Target, an archaeal Lrp/AsnC family transcriptional regulator: MVDKKSAEIDRSDIEEAMKSYYQDEPVKALIGLKVDTKYTDEIAKAVSLYENIVDVYLVTGDMDLLLKGYFENFKVLKDFLVKEVPKITGVKETKTMQVVTTFKEDGKVIDI

Starting binder, a nanobody (VHH): DVQLVESGGGLVQPGGSLRLSCAASGDVDNILNMGWYRQAPGKQRELVATINTAGSALYADSVKGRFTISRDNAKNTVYLQMNSLRPEDTAVYYCNANAFVTIFISRDYWGQGTLVTVSS

Structure prediction before any mutation:
Amino acid sequence: MVDKKSAEIDRSDIEEAMKSYYQDEPVKALIGLKVDTKYTDEIAKAVSLYENIVDVYLVTGDMDLLLKGYFENFKVLKDFLVKEVPKITGVKETKTMQVVTTFKEDGKVIDI
Amino acid sequence: DVQLVESGGGLVQPGGSLRLSCAASGDVDNILNMGWYRQAPGKQRELVATINTAGSALYADSVKGRFTISRDNAKNTVYLQMNSLRPEDTAVYYCNANAFVTIFISRDYWGQGTLVTVSS
């Protein structure tokens, strides 16, 4: 057993926590969508109807829209990504980052 | 991973029809959407048609009313029915699928392409 300090995070520990522990824990995620540009506004409106989605941005870079969402647990996030998003007309590609630790948000430092 | 195998290309006269098929295998339950793109010599690859898991189809303006995309979910196969073909439809047609690699990442997969030649 490795005695790691709370400020140091091992990547394999994060994966294990996601698979075994976070099934019933709230999940924050950043979700990138690549979209057909003809449908950007319609897609933004569609995703904005989901209560889980708290922010929707049109961004520069590889993705077109960036969403921030809060999900009751990992299953709800999975269902959104796998069941709901693929039904939205014009969505081409997704990339999602589950937030493991929030260090600062809205200008406020958050203790871990 | 997803594997895509196209068929149905060939030589056809203007005004003729062809039906392209693309069979998907592998991690097919992870597919977000499927579609057809084409690339004429010296041109960029362009979207022809896509179809999502809800059966919603999108078409390039240049093919609307002439081409129809459809899918057979039991066979994990998409079809492109191409009617009223024109010389400008001459291109290599590529099947595409965008599929989840993990629930966090989706990526494009491509077939090898099938040549459609519409003689003028």

The target site combines a helical face (F74, K78, L81, V82, P86, K87), loop residues (Y39, I88 to V91) and a strand running from K92 to Q98. The binder's CDR1 and CDR2 sit near target residues 86 to 92, while CDR3 pairs with the strand and reaches the helical face. Numbering is sequential along each chain, not by an antibody scheme.

All structures and binding effects here are computed, and only experiments could confirm them. Each mutant is made from and compared with the parent, the best design so far.

What does L32N do in the binder's CDR1?

Prediction: It scores far below the parent. Leucine rests against target P86, whereas the asparagine mutant cannot be placed reliably on the target. A polar amide may be a poor partner for the nonpolar proline ring.

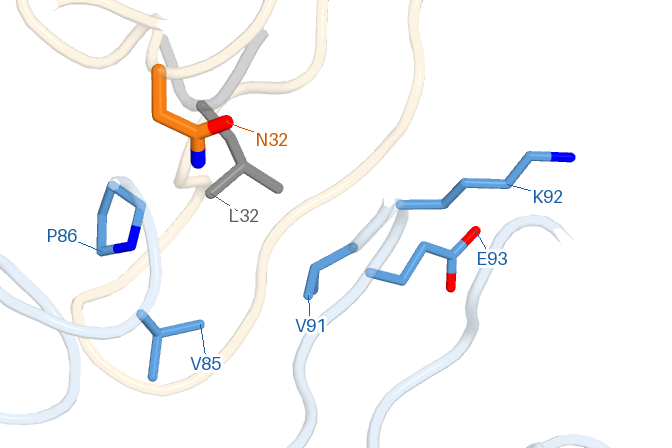
L32N, with the old side chain in gray, the new one in orange, and target V85, P86, V91, K92 and E93 in blue. Only one of the repeated predictions is pictured each time, with dashes for its possible hydrogen bonds; the discussion ignores those that don't recur across predictions.

How does D108E in CDR3 fare?

Prediction: It is predicted to improve binding and becomes the parent. Both acids lie near the like charge of target E93, but the longer glutamate also packs against K92 and E93, and its backbone hydrogen-bonds to E93. The binder shifts: its F104 reaches target L81 and its S106 bonds further with target T94, while its N33 and A54 lose contacts. The closer CDR3 fit probably outweighs those losses.

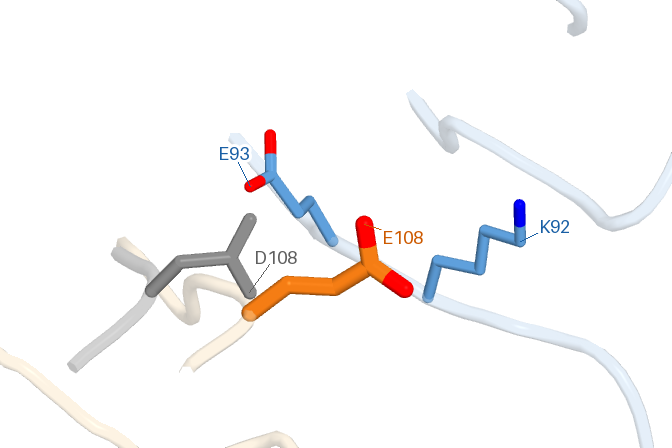
D108E beside target K92 and E93.

What happens when CDR3 takes I105D and E108N together?

Prediction: The pair brings a large predicted loss, with no dependable binding geometry. In the parent, I105 only grazes target T94, and E108 lies against target K92 and E93. Either the new charge or the shorter reach could be responsible.

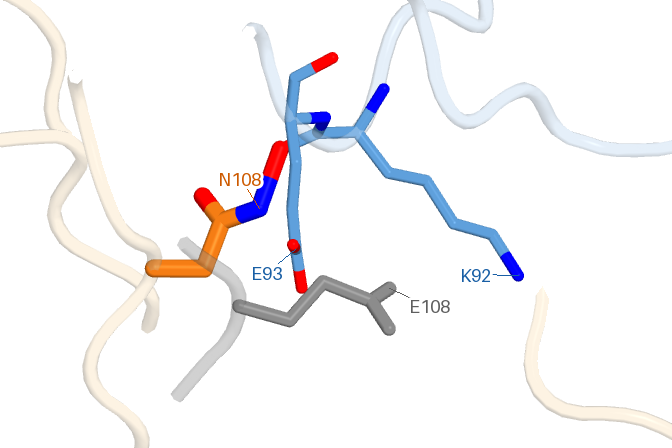
E108N beside target K92 and E93.

What about a larger aromatic ring in CDR3, F100W?

Prediction: The change is computed to be unfavorable. Phenylalanine contacts target V82, and tryptophan reaches both V82 and L81. Contacts are also gained elsewhere, so they do not explain the loss.

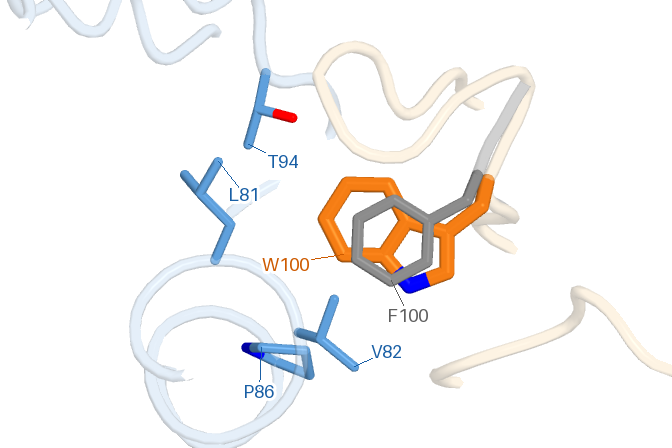
F100W among target L81, V82, P86 and T94.

How does T53Y in CDR2 affect the complex?

Prediction: It is predicted to destabilize the complex greatly. Threonine has no consistent target contact in this parent, yet with tyrosine the binder finds no reliable position. The ring may be too bulky for the space near target P86.

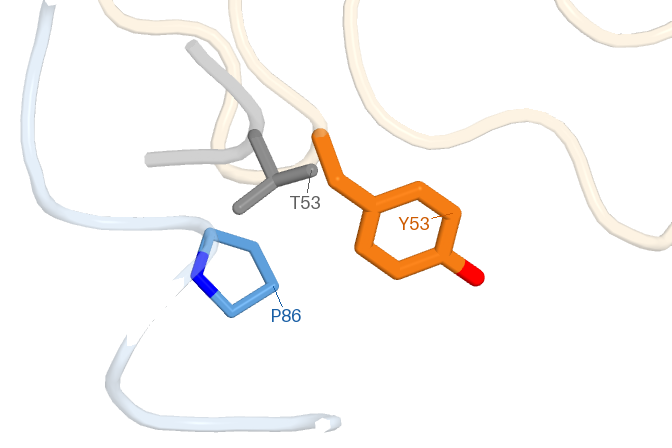
T53Y near target P86.

What follows from pairing L58A in CDR2 with F104G in CDR3?

Prediction: The mutant scores far below the parent, and its placement is uncertain. Binder L58 normally covers target Y39 and T89, while F104 sits against target F74, L81 and T96. Removing both side chains probably costs hydrophobic packing, though their shares cannot be separated.

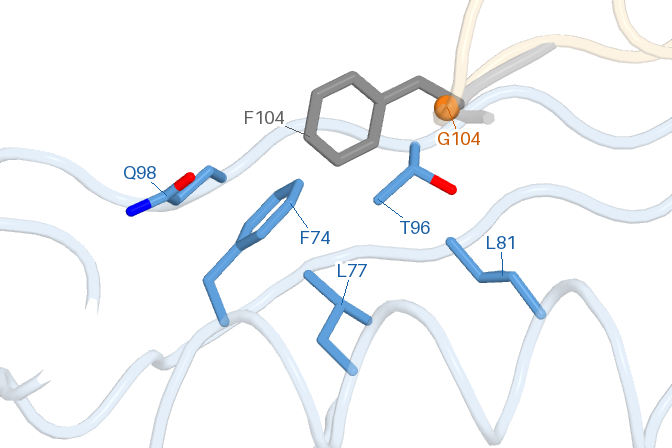
F104G with target F74, L77, L81, T96 and Q98.

How do N98G and E108S, both in CDR3, compare with the parent?

Prediction: Together they are predicted to impair binding. Binder N98 hydrogen-bonds to the backbone of target V91 and K92, whereas glycine hardly reaches K92. Serine at 108 keeps contact with target E93 but loses K92. The looser hold on the strand may outweigh new backbone hydrogen bonds from CDR2.

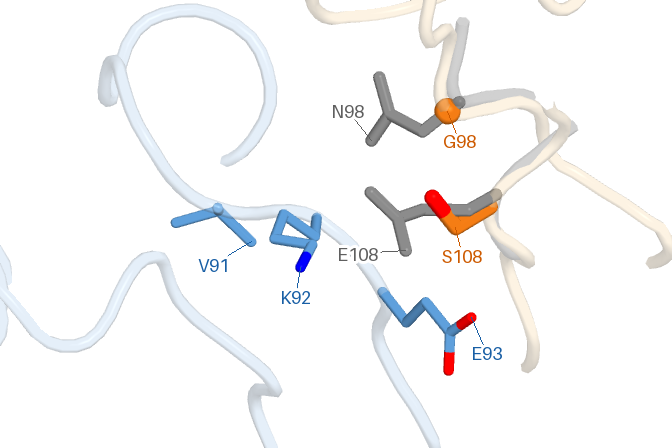
N98G and E108S with target V91, K92 and E93.

What does L32G do in CDR1?

Prediction: It gives a predicted gain and joins D108E in the parent. Most packing against target P86 disappears, but neighboring binder N33 gains hydrogen bonds to the backbone of target I88 and V91, and binder N52 settles against target K87. Glycine may supply room or flexibility that neither leucine nor asparagine allows.

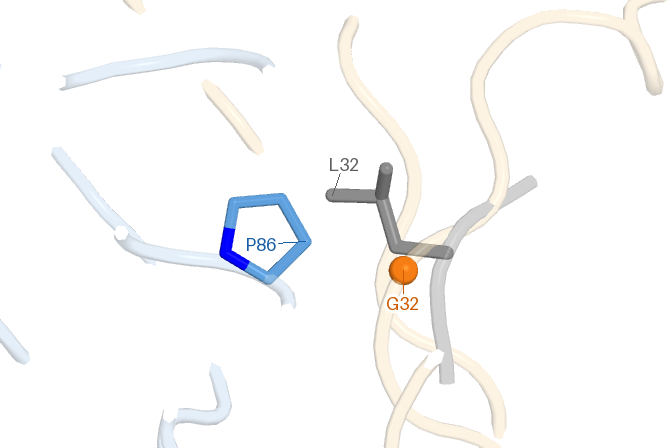
L32G next to target P86.

What is the effect of T53V with S56G in CDR2?

Prediction: The pair is predicted to stabilize the complex, and both changes are carried forward. By now T53 hydrogen-bonds to the backbone of target P86. Valine, similar in shape but nonpolar, keeps the backbone-to-backbone bond and trades the hydroxyl's bond for packing against target P86 and K87. Glycine at 56 retains serine's backbone bond to target T89. The new packing may help, but neither change is tested alone.

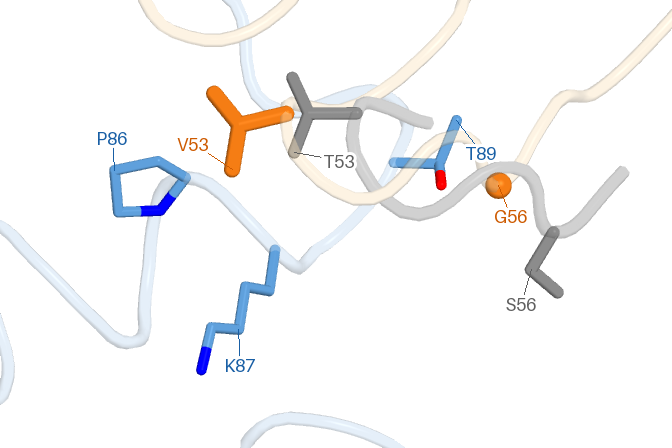
T53V and S56G with target P86, K87 and T89.

And if that CDR2 valine becomes tryptophan, V53W?

Prediction: The result is a large predicted loss. Tryptophan still contacts target P86 and K87 and extends to K83, but the backbone bond to P86 is gone, and binder N33 leaves target T89. As with tyrosine here, a big ring seems to disturb the loop's fit.

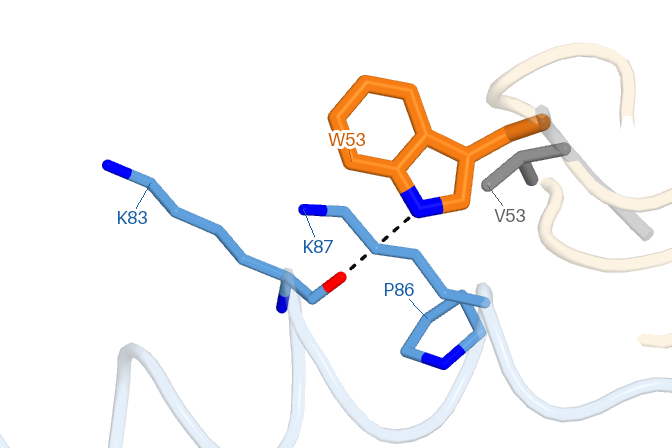
V53W with target K83, P86 and K87.

What if G32L returns leucine to CDR1?

Prediction: The mutant scores far below the parent. Leucine regains its packing against target P86, but binder N33 loses contacts with target I88 and T89, and binder N52 no longer packs against target K87. This suggests that a side chain at 32 costs its neighbors more than it contributes.

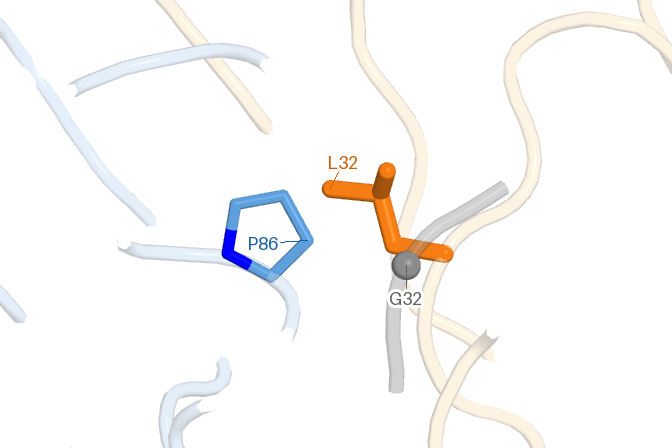
G32L next to target P86.

How does the binder respond to two new acids, N33E in CDR1 and G56D in CDR2?

Prediction: The pair is computed to be strongly unfavorable. Glutamate forms a salt bridge with target K92 and a bond to the G90 backbone, but gives up asparagine's bonds to I88 and V91. Aspartate at 56 loses the bond to target T89, and binder V53 loses its bond to target P86. The salt bridge apparently cannot make up for this, though either change could be at fault.

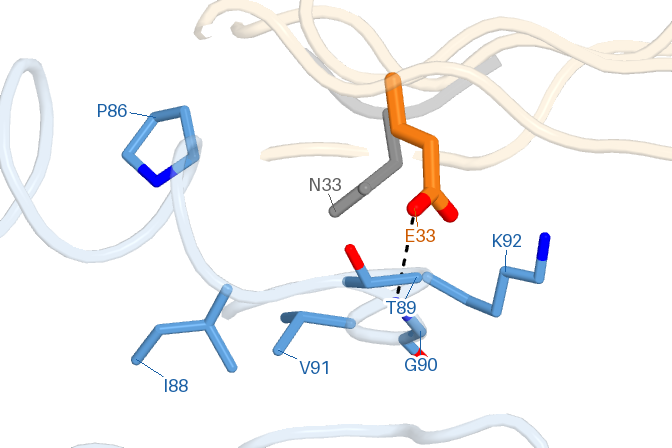
N33E with target P86 and I88 to K92.

What does I51F do in CDR2?

Prediction: It is predicted to impair binding severely. Isoleucine only brushes target T89, and phenylalanine makes no lasting contact. The effect looks indirect: the ring may displace the adjacent CDR1, since binder N33 loses its hold on target I88, T89 and V91.

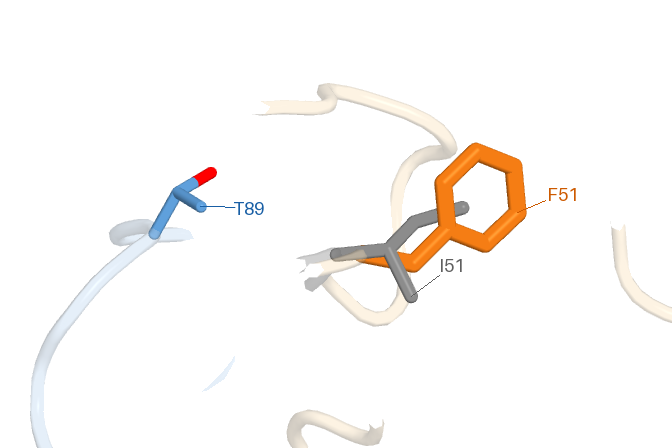
I51F near target T89.

How does N52T, one position along, turn out?

Prediction: It brings a large predicted loss. Asparagine hydrogen-bonds to target T89 and the K87 backbone and packs against both, while threonine makes only glancing contact. Binder N33 and V53 lose bonds too. The shorter, branched side chain probably cannot reproduce the amide's geometry.

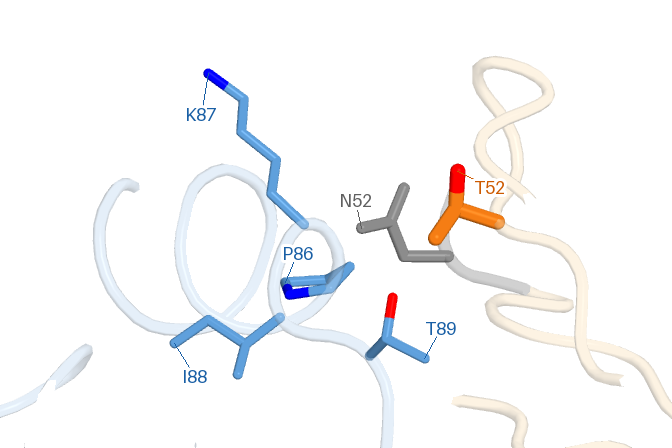
N52T with target P86, K87, I88 and T89.

What comes of combining A54Y in CDR2 with F104I in CDR3?

Prediction: The mutant scores far below the parent and yields no trustworthy bound structure. Binder A54 only skims target K87, while F104 lies against target F74, L81 and T96. Tyrosine may crowd CDR2, isoleucine may fill the hydrophobic patch less well, or both.

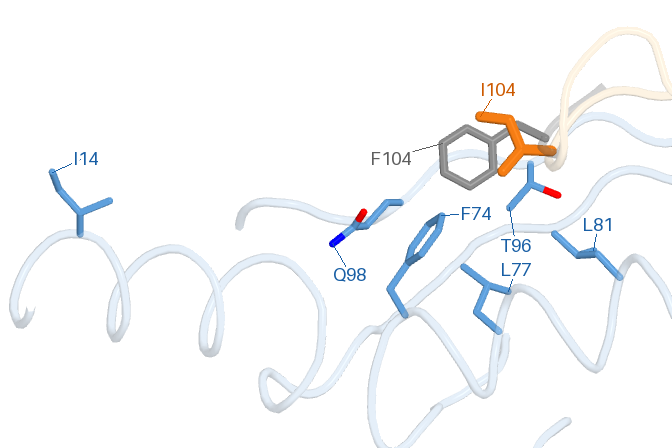
F104I with target I14, F74, L77, L81, T96 and Q98.

What about N52Y in CDR2?

Prediction: The change is computed to be highly unfavorable, leaving the binder's position unresolved. Asparagine's bonds to target K87 and T89 seem to depend on its size and amide group, since neither threonine nor tyrosine substitutes for it.

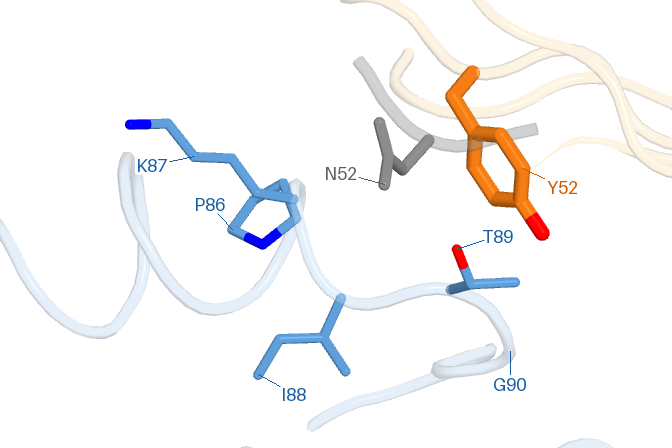
N52Y with target P86 to G90.

How does I103Y in CDR3 fare?

Prediction: It scores about level with the parent and is not kept. Both side chains lie against target F74, K78 and V82, and binder F104 gains contact with target L77 without a clear benefit. The position appears to accept either an aliphatic or an aromatic surface.

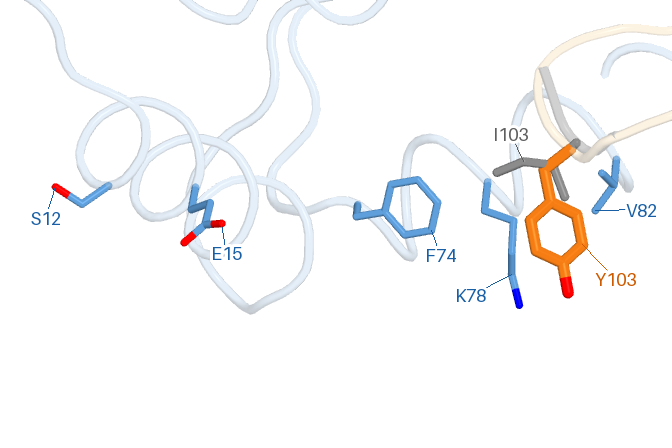
I103Y with target S12, E15, F74, K78 and V82.

What does G32D do in CDR1?

Prediction: It is predicted to destabilize the complex sharply. Aspartate makes fuller contact with target P86 than glycine does, but binder N33 loses target I88, T89 and V91. Leucine has a similar effect, so added bulk or lost flexibility is a likelier cause than charge alone.

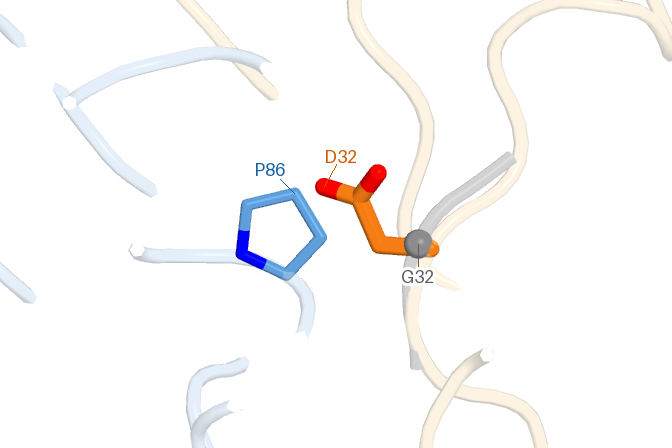
G32D next to target P86.

The best design overall carries L32G, T53V, S56G and D108E. It scores far above the starting binder, and its interface is predicted with moderate confidence.

Final binder: DVQLVESGGGLVQPGGSLRLSCAASGDVDNIGNMGWYRQAPGKQRELVATINVAGGALYADSVKGRFTISRDNAKNTVYLQMNSLRPEDTAVYYCNANAFVTIFISREYWGQGTLVTVSS

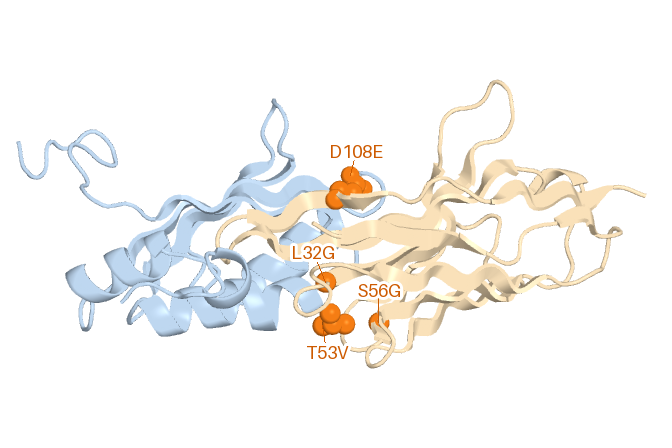
The final complex, with the target in pale blue, the binder in pale orange and the side chains that differ from the start as orange spheres.

Along target P86 to V91, the predictions favor compact binder loops that can reach the target's backbone. That means glycine at binder position 32, asparagines at 33 and 52, and valine at 53 together with glycine at 56. They disfavor aromatic rings at 51 to 53, every side chain tried at 32, and the pair of acids at 33 and 56.

Along the target strand, they favor glutamate over aspartate at binder position 108, where it forms a salt bridge with target K92 in the final model despite the nearby E93. Binder N98, F104 and S106 supply hydrogen bonds to the strand's backbone.

On the helical face, the predictions favor large hydrophobic side chains: phenylalanine rather than tryptophan at binder position 100, and isoleucine or tyrosine at 103. They also support keeping binder F104 there and L58 against target Y39, although those two, like N98, are changed only in pairs. Added contact alone is a poor guide, and the main thing to avoid is bulk that costs the CDR1 and CDR2 hydrogen bonds.